The target is the transcriptional repressor PadR from Bacillota: MRVLKYAILGLLRKGELSGYDITSYFKEELGQFWSAKHSQIYPELKKLTDEGFITFRTTIQGTKLEKKMYTLTDSGKQELHDWLIRHQPIPETVKDEFMLKAYFISCLSRQEASDLFKDQLQKRQAKLSDLQGSYEKLMASAEPMSFSSPDFGHYLVLTKALEREKNYVSWLESILAMIDKD

The starting design is a 73-residue minibinder: HMTREEIDEEIDEIVDEAFELMRSGANDAAAEALRASLDARAERALDELEAMGDEEARDRYQMVLELLARLRQ

Backbone model:
Amino acid sequence: MRVLKYAILGLLRKGELSGYDITSYFKEELGQFWSAKHSQIYPELKKLTDEGFITFRTTIQGTKLEKKMYTLTDSGKQELHDWLIRHQPIPETVKDEFMLKAYFISCLSRQEASDLFKDQLQKRQAKLSDLQGSYEKLMASAEPMSFSSPDFGHYLVLTKALEREKNYVSWLESILAMIDKD
Amino acid sequence: HMTREEIDEEIDEIVDEAFELMRSGANDAAAEALRASLDARAERALDELEAMGDEEARDRYQMVLELLARLRQ
Repeated sequence: MRVLKYAILGLLRKGELSGYDITSYFKEELGQFWSAKHSQIYPELKKLTDEGFITFRTTIQGTKLEKKMYTLTDSGKQELHDWLIRHQPIPETVKDEFMLKAYFISCLSRQEASDLFKDQLQKRQAKLSDLQGSYEKLMASAEPMSFSSPDFGHYLVLTKALEREKNYVSWLESILAMIDKD
Repeated sequence: HMTREEIDEEIDEIVDEAFELMRSGANDAAAEALRASLDARAERALDELEAMGDEEARDRYQMVLELLARLRQ
């Protein structure tokens, strides 16, 4: 599956990026929503180049370092647009290993179940705090967020992630109250 | 002797650790030791790829080198 193709084309929509810039997006801003490792990104860049969707120019940084600066071709721009307007079905169920463990909770003692859920709660609270920080950083601009904002796409994915983690934390707290009762 | 998969995993780990170091902002002796370690690991990974006849090794190494150069700033 080549959804990574469209993530890369989308990143290049505003101008040229180096391989470092692309990797940086996957490690920071985009990575909370769509993960990719360097070992996945590089072969995709080569494939997109071979297919004519992107091209690059080589620059020299300092006296020794050679780097590629990637840009979309007209074909790449069209390919990205065609993908964006295509409607999507509801995906298959997202797998969550913690929820699989929760399904089999009767195999645990009360204390074991409590410890399992407390650990997850701490991790989800930490994730929620990170997302809240990202949200505050995004919303630091004086301009109101709207459809025309350059960061509206980031706002969409970030607010959805915040709602998901808030619900997860709230659910974990309610279950811990049930487990620890008595 | 590393497999291609093992080399890719090592490169992924190097990239992850470099970004974590940049995010931390650390600039002490421990951070410098980590930078030197990452440089050495990257050089070894490139040597392994070139020994395997990987024609893409130079391009892959160049992207990692760009990342590591930013750590020194």

The site is mostly helical, including PadR's Tyr20, Thr23, Lys27, His38, Ser39 and Tyr42, with a strand alongside that carries Leu65 through Lys68. The binder meets it with helices 1 and 3. All structures and binding changes here are computational predictions, not experimental observations.

The first variant changes glutamate 32 to glutamine, on binder helix 2, where the glutamate has no lasting contact with PadR. Predicted affinity is essentially unchanged. The glutamine doesn't engage the target either, which probably explains why losing the charge matters so little. The starting design remains the current lead.

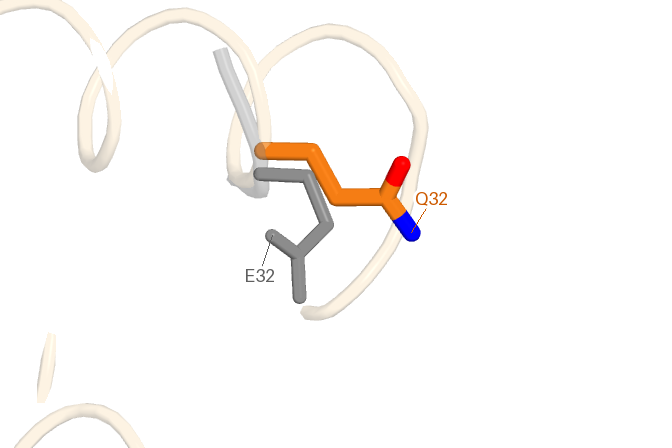
Glutamate 32 to glutamine, with the old side chain gray and the new one orange; target residues, blue in close-ups, are too distant to appear. The close-ups each come from a single predicted structure, whose polar contacts are dashed; some don't hold up in repeat predictions, and the text doesn't count them.

Next, valine 15 to isoleucine on helix 1 comes with glutamate 56 to leucine on helix 3. The valine rests against PadR's His38, and the glutamate against its Tyr42 and Lys46. Predicted affinity rises, and this becomes the current lead. The isoleucine keeps His38 and also reaches target Lys27, while the leucine lies against target Tyr42 and Pro43. A larger side chain may fill the first spot better, and a nonpolar one may suit the tyrosine and proline rings at the second, but the credit can't be divided.

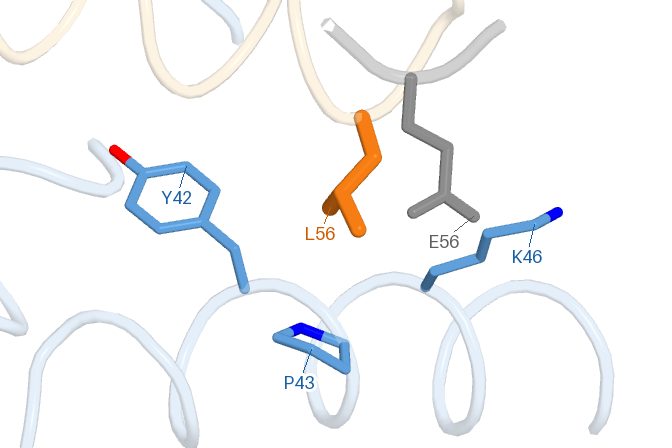
Glutamate 56 to leucine, with PadR's Tyr42, Pro43 and Lys46.

Aspartate 12 to glutamate is tried alone. On helix 1, the aspartate touches PadR's Lys37 and hydrogen bonds to the backbone of His38 and Ser39, as well as to the serine side chain. Predicted affinity falls sharply, and the mutation is dropped. No reliable bound arrangement emerges. Since the charge is unchanged, the likely problem is geometry: an extra methylene could push the carboxylate out of line with backbone groups that have little freedom to follow.

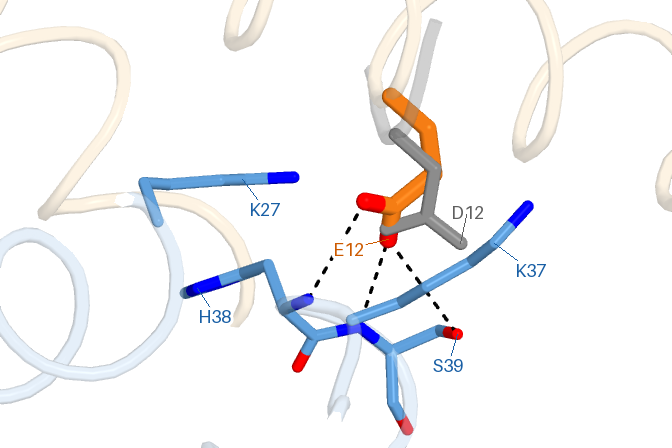
Aspartate 12 to glutamate, beside target Lys27, Lys37, His38 and Ser39.

Glutamate 55 to isoleucine replaces a helix 3 residue that forms a salt bridge with PadR's Lys68 in the current lead. The change is computed to be strongly unfavorable and is not kept. The binder can't be placed with confidence. Losing an acid beside a lysine is one plausible cause, and putting a beta-branched hydrophobe at a polar helical position is another.

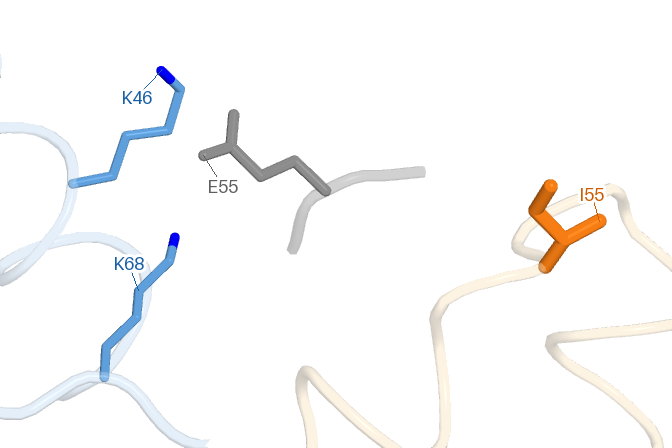
Glutamate 55 to isoleucine, overlaid on the earlier design's pose, with target Lys46 and Lys68.

Another variant pairs aspartate 12 to isoleucine with methionine 22 to arginine, both on helix 1. The aspartate holds PadR's His38 and Ser39 by hydrogen bonds, while the methionine only grazes its Tyr20. This is expected to be a much weaker binder, so the current lead stands. Its placement is uncertain, but an isoleucine side chain cannot hydrogen bond, which could account for the loss whatever the arginine does.

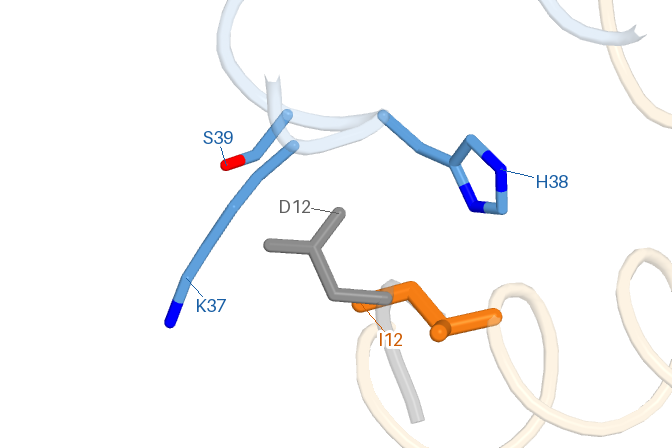
Aspartate 12 to isoleucine, near PadR's Lys37, His38 and Ser39.

Aspartate 12 to glutamate is then combined with phenylalanine 19 to methionine and glutamate 55 to serine. The two acids engage PadR's His38–Ser39 segment and Lys68, respectively, and the phenylalanine on helix 1 covers target Tyr20, Ser24, Lys27 and Glu28. Predicted affinity is far lower, and all three are discarded. There is no dependable complex to inspect. The mutation at binder position 12 was very costly alone, so this says little about the other two.

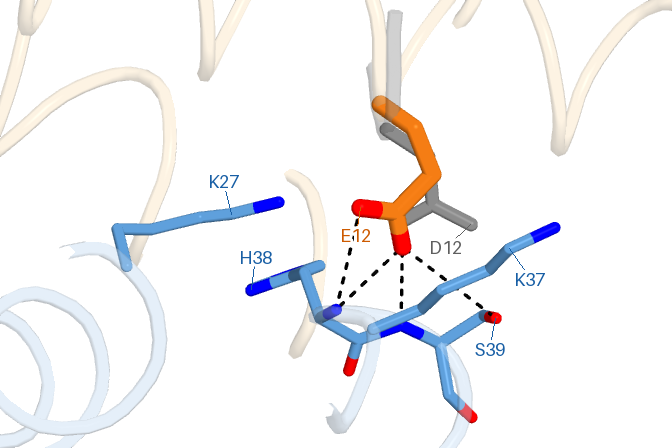
Aspartate 12 to glutamate in this combination, with target Lys27, Lys37, His38 and Ser39.

The next set is arginine 23 to asparagine, glutamate 55 to tryptophan and leucine 67 to histidine. From helix 1, the arginine hydrogen bonds to the backbone of PadR's Lys27; from helix 3, the glutamate pairs with its Lys68 and the leucine touches its Tyr20. Predicted affinity falls steeply, leaving the current lead in place. No clear binding mode is found. Each mutation alters an existing contact, so any of them could contribute.

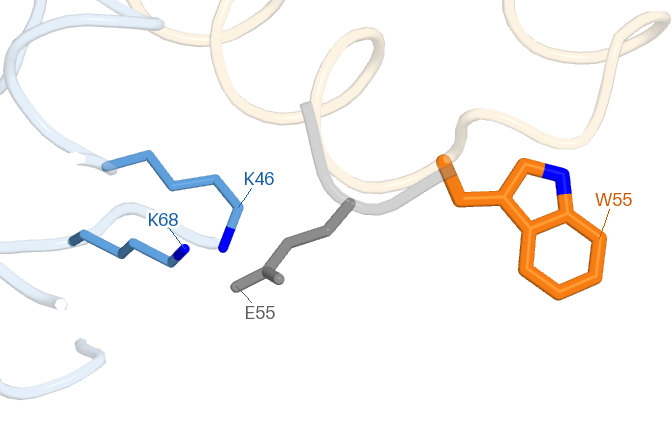
Glutamate 55 to tryptophan, superimposed on the earlier design's pose, near PadR's Lys46 and Lys68.

Isoleucine 15 to methionine, glutamine 62 to valine and methionine 63 to tryptophan arrive together. The isoleucine touches PadR's Lys27 and His38. On helix 3, the glutamine lies along target Leu65 and Glu66 and hydrogen bonds to the backbone of target Lys64 and Glu66, while the methionine sits among target Tyr20, Thr23, His38 and Tyr42. The combination is computed to be unfavorable and is set aside.

Binder Met15 now meets PadR's Thr23 and His38, and binder Val62 touches its Leu65 and Lys67 without the hydrogen bonds. The tryptophan retains only His38 and Tyr42, and binder Leu56 loses target Pro43. A rigid indole may fit this surface less well than a flexible methionine, though its effect isn't isolated.

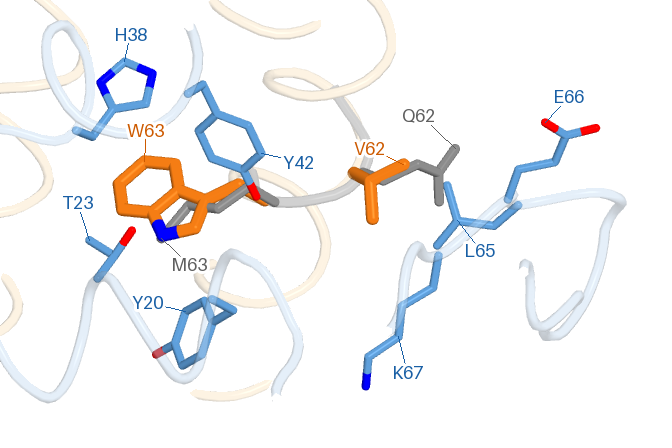
Methionine 63 to tryptophan and glutamine 62 to valine, with target Tyr20, Thr23, His38, Tyr42, Leu65, Glu66 and Lys67.

A variant confined to helix 3 takes arginine 60 to histidine, glutamine 62 to leucine and leucine 65 to methionine. The arginine leans on PadR's His38, the glutamine bonds to its strand backbone, and the leucine meets the target's own Leu65. Predicted affinity stays about level, and the current lead is retained.

The histidine hydrogen bonds to target His38 and Tyr42, and binder Asp8 also bonds to that tyrosine, but the other new residues only brush the strand. Gains and losses may cancel. The salt bridge from binder Glu55 to target Lys68 also disappears, so its loss may not fully explain the earlier result with isoleucine there.

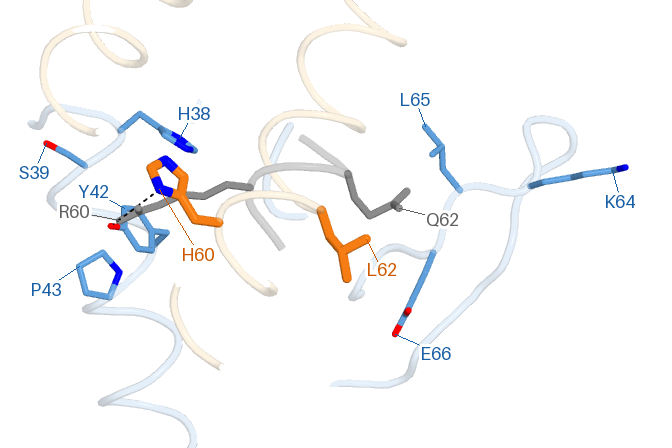
Arginine 60 to histidine and glutamine 62 to leucine, with PadR's His38, Ser39, Tyr42, Pro43, Lys64, Leu65 and Glu66.

Isoleucine 15 to leucine changes the binder residue lying against PadR's Lys27 and His38. Predicted affinity is higher, making this the current lead. Leucine keeps both neighbors and adds target Thr23. Elsewhere, binder Gln62 gains target Lys67, binder Met63 leaves Thr23, and binder Asp12 and Gln62 lose their bonds to the backbone of target Ser39 and Glu66, respectively. The two side chains are isomers, so shape probably matters: leucine branches farther from the backbone, and it is also more comfortable in a helix.

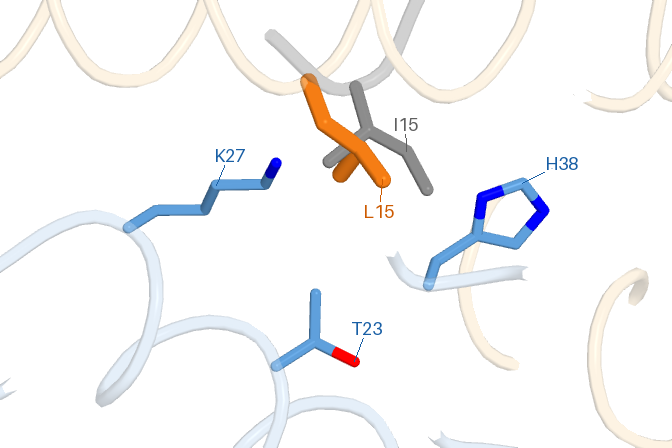
Isoleucine 15 to leucine, among target Thr23, Lys27 and His38.

Phenylalanine 19 to tyrosine is paired with aspartate 59 to glutamate. The ring spans PadR's Tyr20, Ser24, Lys27 and Glu28, and the helix 3 aspartate touches its Tyr42 and forms a salt bridge with its Lys68. The variant is expected to be a far weaker binder and is not carried forward. The tyrosine no longer meets Glu28, and the glutamate keeps only Tyr42. Binder Glu55 also lets go of Lys68, while binder Leu15 and Leu56 lose target Thr23 and Tyr42. Small additions of bulk may be enough to shift both helices.

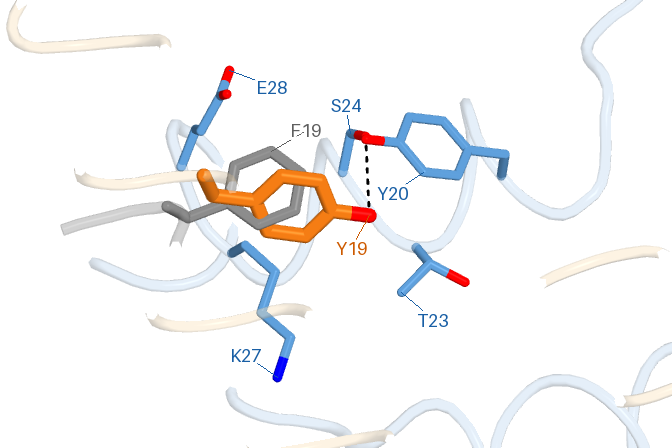
Phenylalanine 19 to tyrosine, with PadR's Tyr20, Thr23, Ser24, Lys27 and Glu28.

Then come aspartate 8 to serine, aspartate 16 to glutamate and glutamate 66 to asparagine. On helix 1, Asp8 touches PadR's Ser39 and Asp16 pairs with its Lys27. Binder Glu66, on helix 3, lies against target Tyr20 and pairs with Lys67, near the like charge of target Asp21. The set is computed to be highly unfavorable and is dropped. Without a trustworthy complex, disruption of the lysine salt bridges is only a reasonable guess.

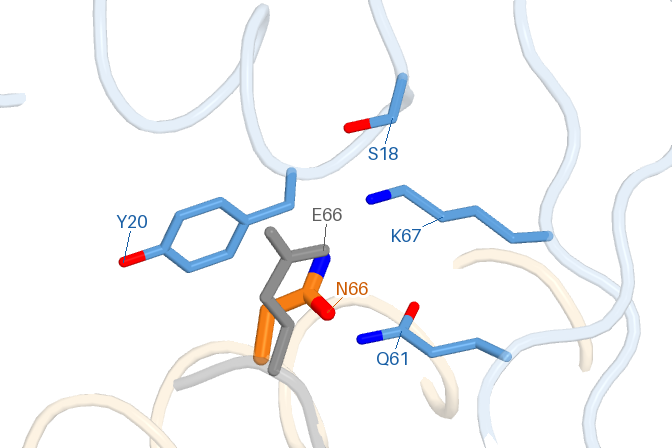
Glutamate 66 to asparagine, laid over the earlier design's pose, with target Ser18, Tyr20, Gln61 and Lys67.

Isoleucine 11 to serine accompanies glutamate 66 to lysine. The helix 1 isoleucine sits against PadR's His38, and the glutamate meets its Tyr20 and Lys67. Predicted affinity is much lower, so neither is kept. The bound orientation is unresolved, but the serine offers less nonpolar surface, and the new lysine could repel target Lys67.

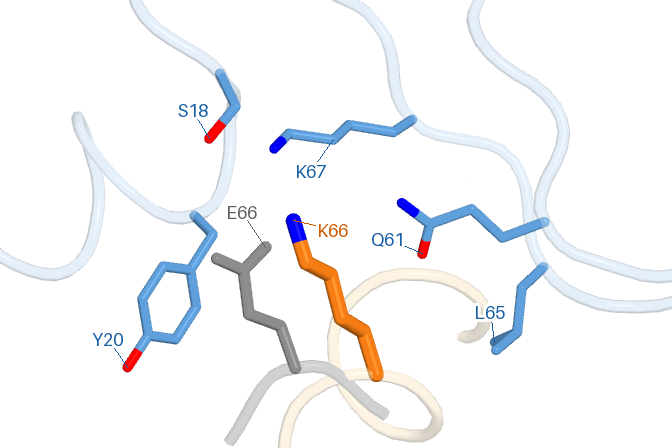
Glutamate 66 to lysine, near PadR's Ser18, Tyr20, Gln61, Leu65 and Lys67.

On helix 3, glutamate 55 to methionine is tried with arginine 70 to glutamate. The original residues pair with PadR's Lys68 and rest on its Tyr20, respectively. Predicted affinity falls a long way, and the current lead holds. Again no convincing complex forms. This fits the other replacements of binder Glu55, though removing arginine from the tyrosine ring may also cost something.

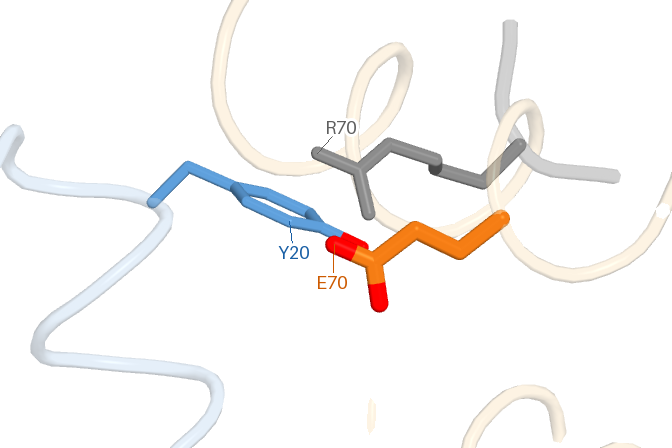
Arginine 70 to glutamate, placed on the earlier design's pose, beside target Tyr20.

Another variant combines alanine 26 to serine, arginine 60 to isoleucine and leucine 65 to tyrosine. The alanine sits in a binder loop with no persistent target contact, the arginine now touches PadR's His38 and Tyr42, and the leucine meets its Leu65. This is expected to be a stronger binder and becomes the current lead.

The serine stays off the target, the other two keep the same partners, and binder Asp8 gains packing and a hydrogen bond with PadR's His38. Those contacts don't settle the cause. Isoleucine may suit the two rings while removing positive charge from a lysine-rich site, and tyrosine may cover the target leucine better.

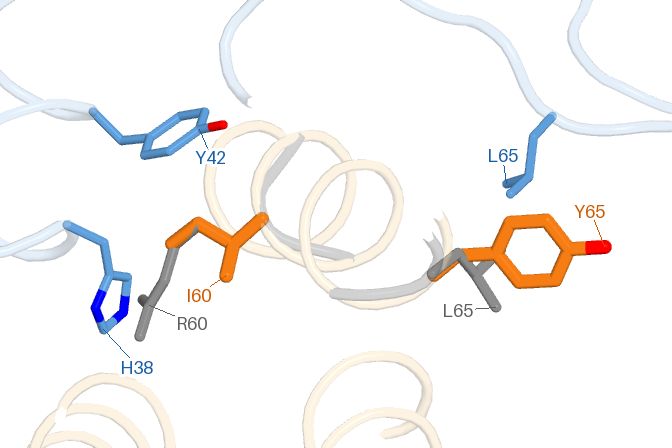
Arginine 60 to isoleucine and leucine 65 to tyrosine, with target His38, Tyr42 and Leu65.

That variant is the best overall, with predicted affinity far higher than at the start. It carries valine 15 to leucine, alanine 26 to serine, glutamate 56 to leucine, arginine 60 to isoleucine and leucine 65 to tyrosine, and its modelled interface is confident.

Its sequence is: HMTREEIDEEIDEILDEAFELMRSGSNDAAAEALRASLDARAERALDELEAMGDELARDIYQMVYELLARLRQ

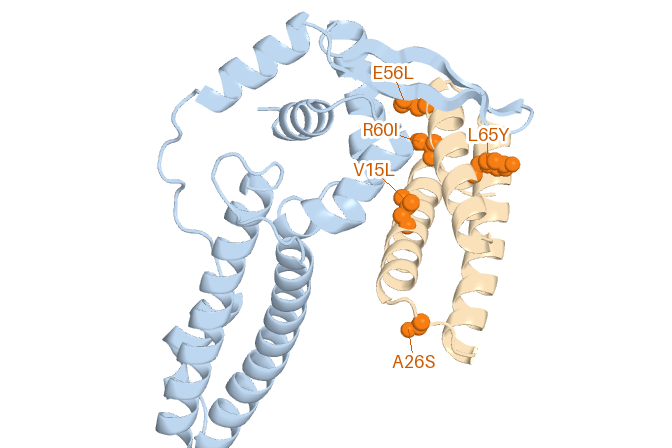
The whole final complex, with PadR pale blue, the binder pale orange, and side chains that differ from the start as orange spheres.

For this target, the predictions favor a nonpolar center bordered by acids. Binder Ile11, Leu15, Leu56, Ile60 and Met63 cover the region around PadR's His38 and Tyr42, with leucine at 15 the only gain shown in isolation. Binder Phe19, Leu67 and Arg70 surround target Tyr20, and binder Tyr65 meets target Leu65. Among the binder's acids, Asp16 faces target Lys27, Glu55 and Asp59 face Lys68, and Glu66 faces Lys67.

The clearest predicted preferences among those polar positions are a short aspartate at binder position 12, against the backbone of PadR's His38, and glutamate over isoleucine at 55. Evidence from combined mutations also argues, less firmly, against removing the acid at binder position 66, lengthening those at 16 and 59, or enlarging the side chains at 19 and 63.